A tryptophan at the edge of an acidic tail is the most distinctive residue of this site on a YcfA family protein from Cyanophyceae. Around it lie hydrophobic and charged residues from the target's helices. The binder is a nanobody, numbered sequentially along its chain, as is the target. Every structure and every change in binding described here is computed, not measured.

Target: MSKLKKLIKQFLNRPPEVKFEDLRLLLEAFGFEEKRSKGSHHSFRDSQGRTVTVPKKGGQKVKGVYVQQIIDLLNLEEWSDEDTESEEETD

Starting nanobody: EVQLQASGGGLVQAGGSLRLSCAASRSTYRILETGWYRQAPGKQRELVASIILSGRTDYPDSVKGRFAISRDNAENTVYLQMNSLKPEDTAVYYCNTFTSNGRDFWGQGTQVTVSS

Backbone model:
């Protein structure tokens, strides 16, 4: 399973916090680019003009309320069928 | 629906190089990630390189520093440069795309054989 698919599963578990780098990787995989940060706030924008700004806690983490915001933004709940592709043989 | 055409496999001596190509058909869905997987007889299929939409790449330790994935957006083609090949790299290599609708599409395998 790719790192991207693992991250999607991780976010769908709705943890109370995630590493900022994991959130960045997920957003970048969906075509967002990190723009100017302002203090602890990091902004991301995609080619369609969608934006999201997240505060980084303690320099490394992002709180779970923003995990749900990303799930909704990227429509990740519709992804649930991804697990059936190449690994259905192992269940 | 994405159709993938993989090519570039063959027989090479240990220490040699090969370059695999994966050409993708046009798709109505955005390709979020393209990956190269390999499967040797009696082993599970394993990811050996991936590239996401932003251009970030990832590799397992077994090939890191020897394999390089790259993308040509104009040709809708992804490449795998394989250097310093070892007999352990012998496998059927597959390309895969993961699209914005949560679907995976797989190419036909291409055989890579590394002789000692």
């Amino acid at each position: 399973m790719s790192k991207l698919k693992k991250l999607i599963k991780q976010f769908l578990n709705r943890p109370p916090e995630v590493k900022f780098e994991d959130l960045r990787l997920l957003l970048e995989a969906f075509g967002f680019e990190e723009k100017r940060s302002k203090g602890s706030h990091h902004s991301f924008r995609d080619s369609q003009g969608r934006t999201v700004t997240v505060p980084k806690k303690g320099g490394q983490k992002v709180k779970g309320v923003y995990v749900q915001q990303i799930i909704d933004l990227l429509n990740l709940e519709e992804w649930s069928d991804e697990d059936t592709e190449s690994e259905e043989e192992t269940d | 629906e994405v159709q993938l055409q993989a090519s570039g496999g063959g027989l090479v001596q240990a220490g040699g190089s090969l370059r695999l190509s994966c050409a993708a058909s046009r798709s109505t869905y955005r390709i979020l990630e393209t990956g190269w997987y390999r499967q040797a007889p009696g082993k599970q299929r394993e990811l050996v390189a991936s590239i996401i939409l932003s251009g970030r790449t990832d590799y397992p330790d077994s090939v890191k520093g020897r394999f390089a994935i790259s993308r040509d957006n104009a040709e809708n083609t992804v490449y795998l440069q394989m250097n310093s090949l070892k007999p352990e790299d012998t496998a059927v290599y597959y390309c895969n795309t993961f699209t914005s609708n949560g679907r995976d599409f797989w190419g036909q395998g291409t055989q890579v054989t590394v002789s000692s």

Each trial makes one substitution in the working design, the best binder so far, and is compared against it.

## Trial 1: D104S

In CDR3, D104 forms a salt bridge with target K5 but lies near the like-charged target E82. D104S yields a binder predicted to grip about as firmly as the working design. Serine hydrogen-bonds to K5 and, through a backbone bond, to target T84, while binder L32 and Y37 gain contacts. These changes may offset the lost bridge. D104 stays.

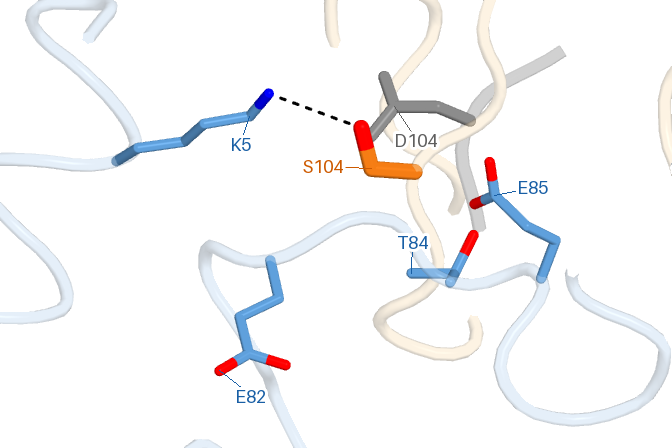
D104S near target K5, E82 and T84, with the old side chain gray, the new one orange and target residues blue. In every panel, a dashed line is a polar contact in that particular model; the discussion ignores those that don't recur across predictions.

## Trial 2: F98K

F98, in CDR3, rests against target L4, K5, I8 and W79. The binder carrying F98K is predicted to fall far short of the working design. No reliable pose emerges, probably because a positive charge suits neither this hydrophobic patch nor the neighboring K5.

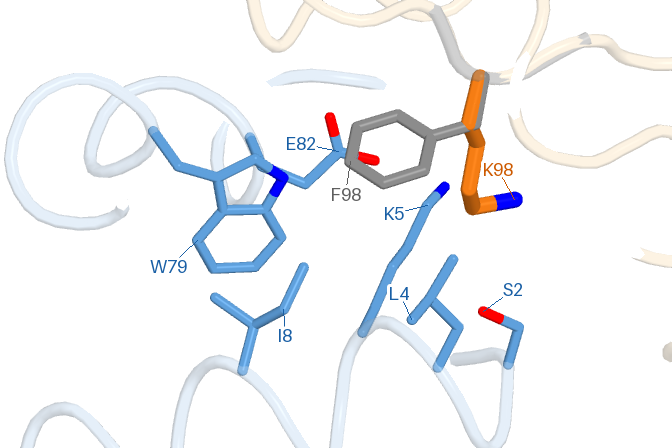
F98K laid onto the earlier pose, with target L4, K5, I8 and W79.

## Trial 3: G102A

G102, in CDR3, only grazes target W79. When G102A is introduced, predicted binding is essentially unchanged. Alanine meets target E78 and W79, and the pose shifts: binder D58 pairs with target K3, binder N96 bonds to target K5, and binder S54 leaves target E28. Gains and losses seem to cancel, and glycine stays.

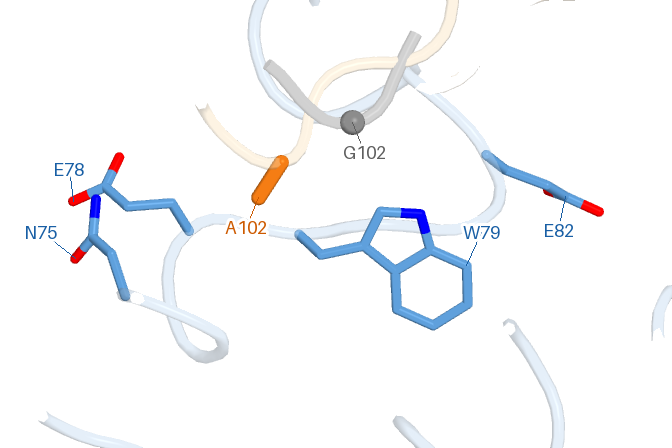
G102A beside target E78 and W79.

## Trial 4: S54D

S54, in CDR2, lies against target E28. Under S54D, the interface is expected to become far weaker. The binder finds no convincing placement, plausibly because the new carboxylate repels that of E28.

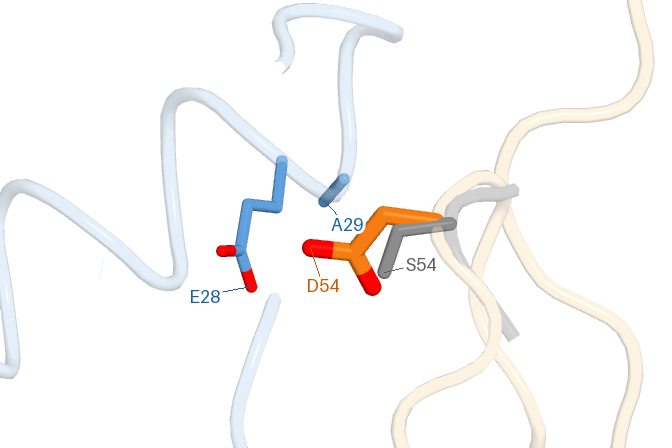
S54D laid onto the earlier pose, with target E28 and A29.

## Trial 5: L53F

L53, in CDR2, skims the target from E28 to G31. L53F yields a binder predicted to grip far more firmly. The ring settles on target A29 and G31, and binder R30 gains contact with target F30. A flat ring may suit the shallow surface these small residues offer, at least in this design. L53F joins the working design.

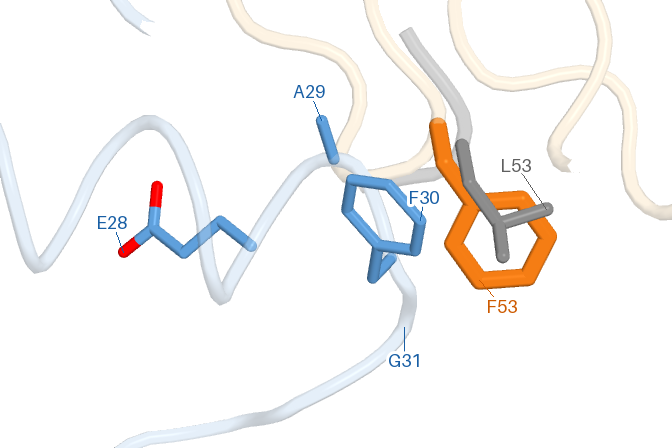
L53F beside target E28, A29, F30 and G31.

## Trial 6: F53M

The newly placed F53 covers target A29 and G31. With F53M, the binder underperforms the working design by a wide predicted margin. Methionine meets target F30 and G31 instead, and binder R30 loses its contact with F30. A flexible chain apparently cannot stand in for the ring here.

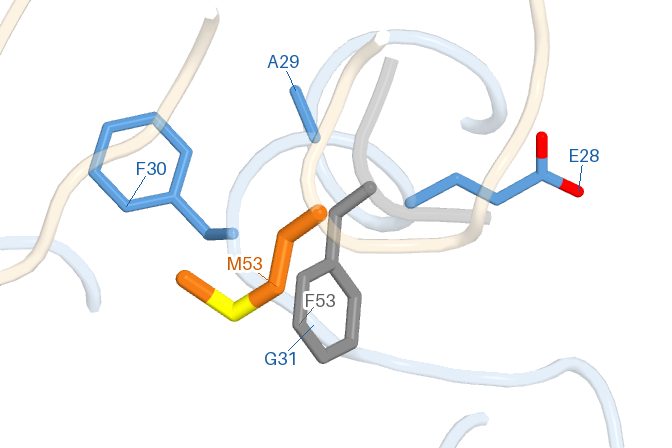
F53M beside target A29, F30 and G31.

## Trial 7: D104Y

Binder D104 still forms its salt bridge with target K5. When D104Y is introduced, predicted binding is greatly weakened, and no dependable pose is found. Since serine also lacks the charge and was tolerated earlier, tyrosine's bulk is the likelier problem.

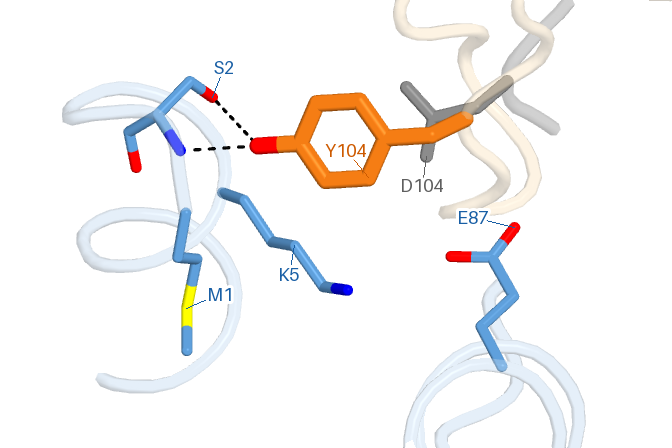
D104Y near target M1, S2 and K5.

## Trial 8: N96K

N96, at the base of CDR3, has only glancing contact with target K5. Under N96K, the modelled interface becomes much weaker. The lysine makes no lasting contact, and framework residue L47 loses touch with target S2. Repulsion from the target's lysine-rich N-terminus is a reasonable explanation.

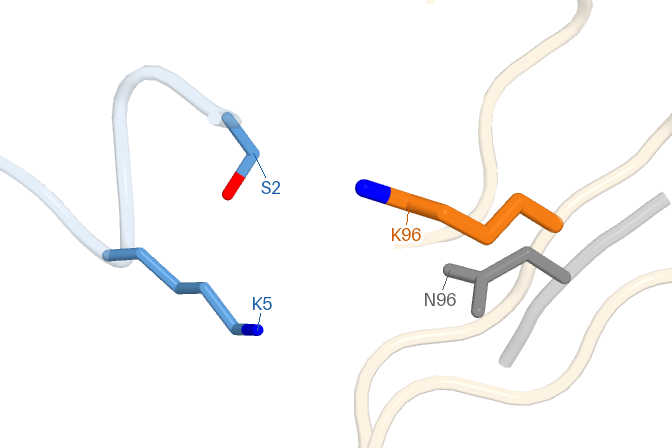
N96K near target S2 and K5.

## Trial 9: F98I

Binder F98 spans target L4, K5, I8 and W79. F98I yields a binder expected to grip less firmly. Isoleucine keeps K5 and W79 but misses L4 and I8, and binder L47 leaves target S2. Together with the lysine result, this suggests that the position needs both hydrophobicity and reach.

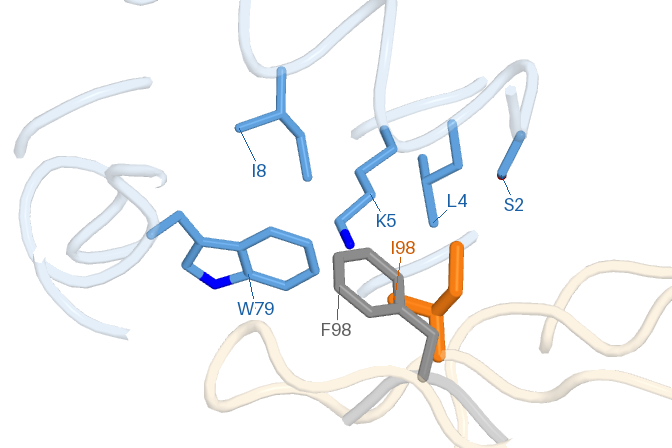
F98I among target L4, K5, I8 and W79.

## Trial 10: I52A

I52, in CDR2, presses on target E28 and A29. The I52A variant is predicted to perform far worse than the working design. Alanine has no persistent contact, binder R56 trades its salt bridge with E28 for packing on target L25, and binder L47 loses target S2. Isoleucine's bulk probably helps seat the whole loop.

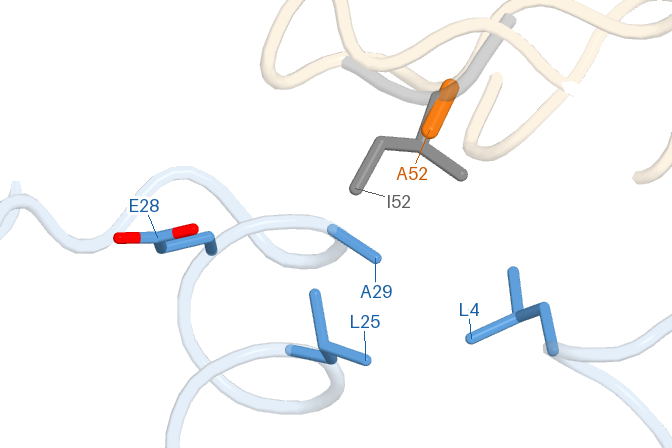
I52A near target L25, E28 and A29.

## Trial 11: E33T

E33, in CDR1, hydrogen-bonds to target S2 and leans on target L4. Introducing E33T sharply weakens predicted binding. No clear pose remains. Threonine is polar, but it is uncharged and likely too short to reach S2.

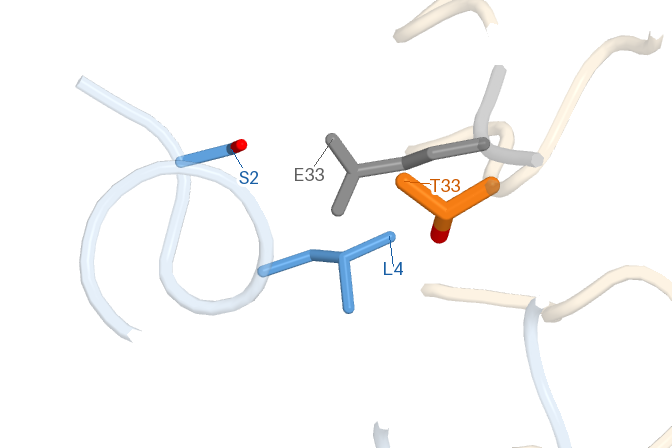
E33T near target S2 and L4.

## Trial 12: S54D

Binder S54 still contacts target E28, now with F53 as its neighbor. Under S54D, the computed interface again becomes far weaker. The pose is once more unresolved, so the ring next door does not appear to offset the presumed charge repulsion.

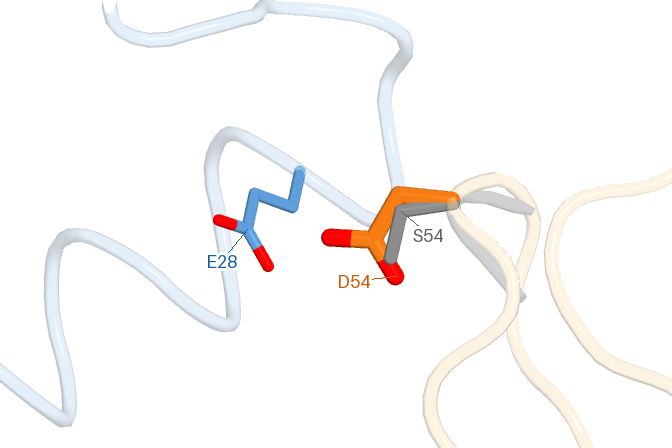
S54D laid onto the earlier pose, with target E28.

## Trial 13: S100Y

S100, in CDR3, makes a backbone hydrogen bond with target W79. S100Y yields a binder with a weaker predicted grip. Tyrosine lies on target F30 and bonds to the backbone of target L74, but the bond to W79 disappears, as does binder R30's contact with F30. The new contacts seem worth less than those they replace.

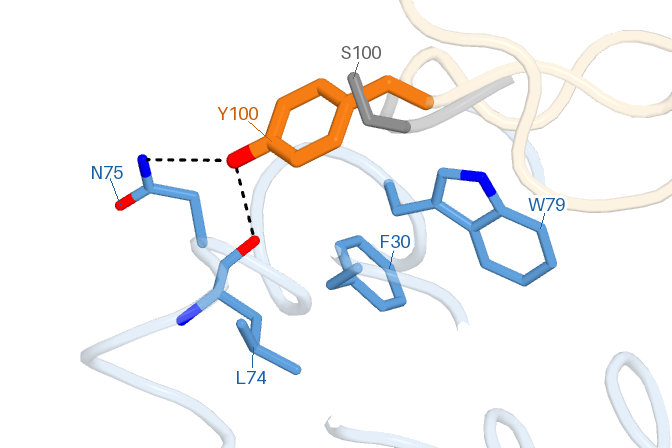
S100Y among target F30, L74 and W79.

## Trial 14: N101S

N101, in CDR3, brushes target W79 and E82. Carrying N101S, the binder is predicted to roughly match the working design. Serine also only brushes W79, suggesting that neither side chain contributes much. N101 stays.

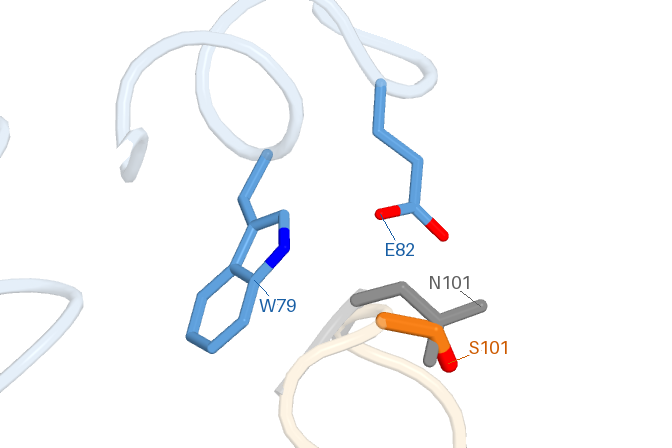
N101S near target W79 and E82.

## Trial 15: L32G

L32, in CDR1, nestles against target F30 and W79. When L32G is introduced, predicted binding is severely weakened. The model cannot place the binder with confidence. Glycine removes the hydrophobic contact with both rings and may also loosen the loop.

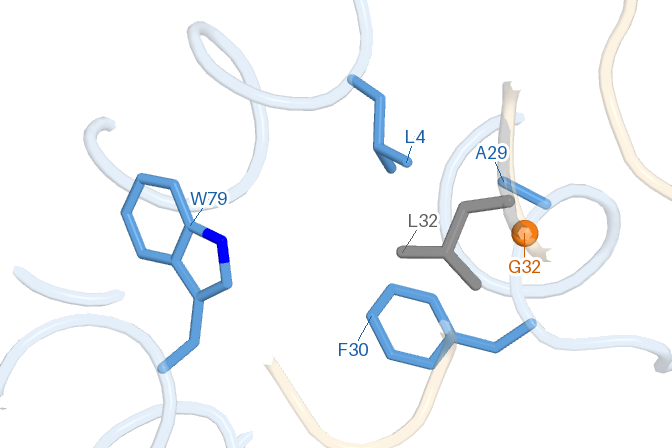
L32G near target F30 and W79.

## Trial 16: G102L

Binder G102 remains at the fringe of target W79. Under G102L, the interface is expected to become stronger. Leucine reaches target F30, L76, E78 and W79, whereas alanine met only E78 and W79. The longer side chain probably fills a hydrophobic hollow that a methyl group cannot. G102L joins L53F in the working design.

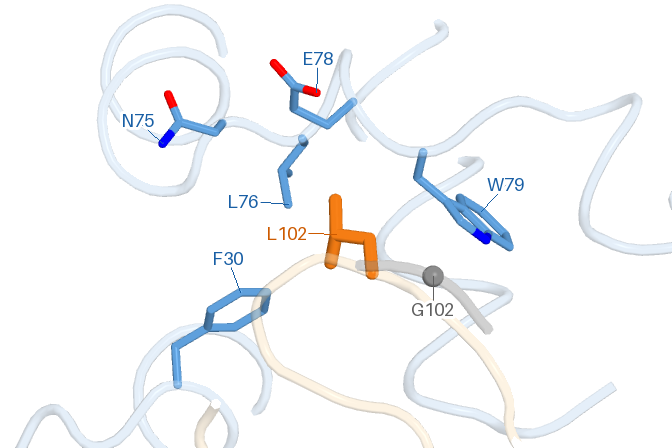
G102L among target F30, L76, E78 and W79.

## Trial 17: D58K

D58, in CDR2, is in faint contact with target K3. D58K yields a binder predicted to grip far less firmly. The lysine sits near target K6 and the pose shifts, breaking the packing of binder E33, L47 and I52 on target L4, S2 and L25, respectively. Charge repulsion likely matters even at this peripheral position.

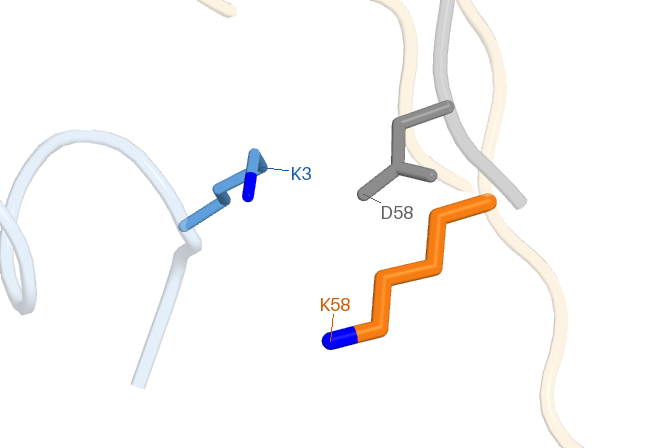
D58K near target K3.

## Trial 18: E33F

Binder E33 retains its hydrogen bond to target S2 and its contact with target L4. The E33F variant falls far below the working design in predicted binding. No trustworthy pose is found. With both threonine and phenylalanine faring poorly, the position seems to need glutamate's combination of length and a charged tip.

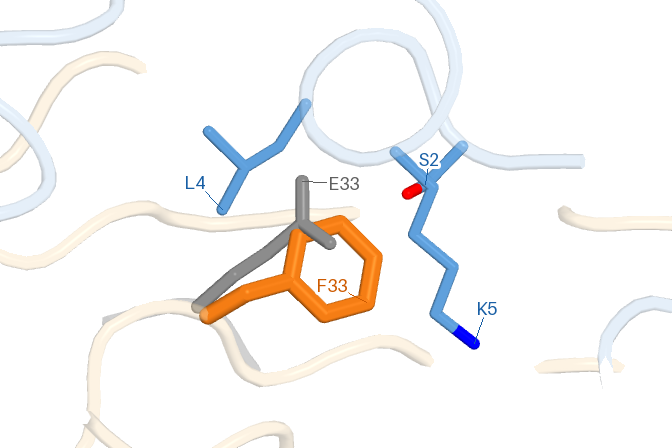
E33F near target S2, L4 and K5.

## Trial 19: F53L

Binder F53 lies on target A29 and G31, and F53L restores the original leucine. When it is introduced, predicted binding is essentially unchanged. Leucine only skims the surface, and binder R30, I52 and S54 lose contact with target F30, L25 and E28, respectively. The contacts do not explain why this costs so little after the large gain in trial 5. Binder L102 may now compensate, making the ring's value depend on context. F53 stays.

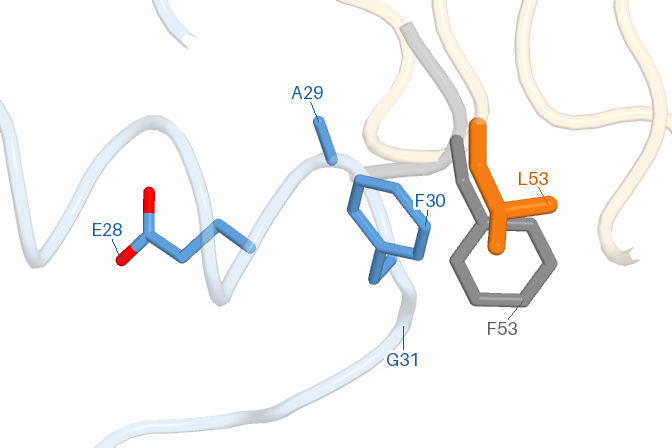
F53L beside target A29, F30 and G31.

## The final design

The best design overall carries L53F+G102L. It is predicted to bind far better than the starting nanobody, though its modelled interface is only moderately certain.

Final nanobody: EVQLQASGGGLVQAGGSLRLSCAASRSTYRILETGWYRQAPGKQRELVASIIFSGRTDYPDSVKGRFAISRDNAENTVYLQMNSLKPEDTAVYYCNTFTSNLRDFWGQGTQVTVSS

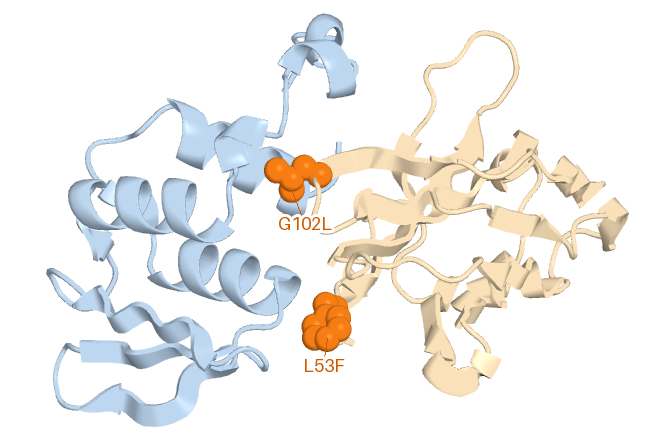
The final complex, with the target pale blue, the binder pale orange and the L53F and G102L side chains as orange spheres.

## What this target wants

The predictions favor substantial hydrophobic side chains around target F30 and W79: leucine at binder positions 32 and 102, and phenylalanine at 98, where it also reaches target L4 and I8. In CDR2, they favor isoleucine at 52 and phenylalanine at 53 over the target's A29 region, although leucine at 53 does about as well once L102 is present.

Among the binder's polar positions, the predictions favor glutamate at 33 for target S2, and a small residue, aspartate or serine, at 104 for target K5. Binder R56 supplies a salt bridge to target E28, though it is never varied. Position 101 accepts asparagine or serine.

The changes to avoid, by these predictions, are lysine at binder positions 58, 96 or 98, facing the target's positive N-terminal helix, and aspartate at 54, facing target E28. Also disfavored are tyrosine at 100 or 104, methionine at 53, threonine or phenylalanine at 33, and smaller side chains at 32, 52 or 98.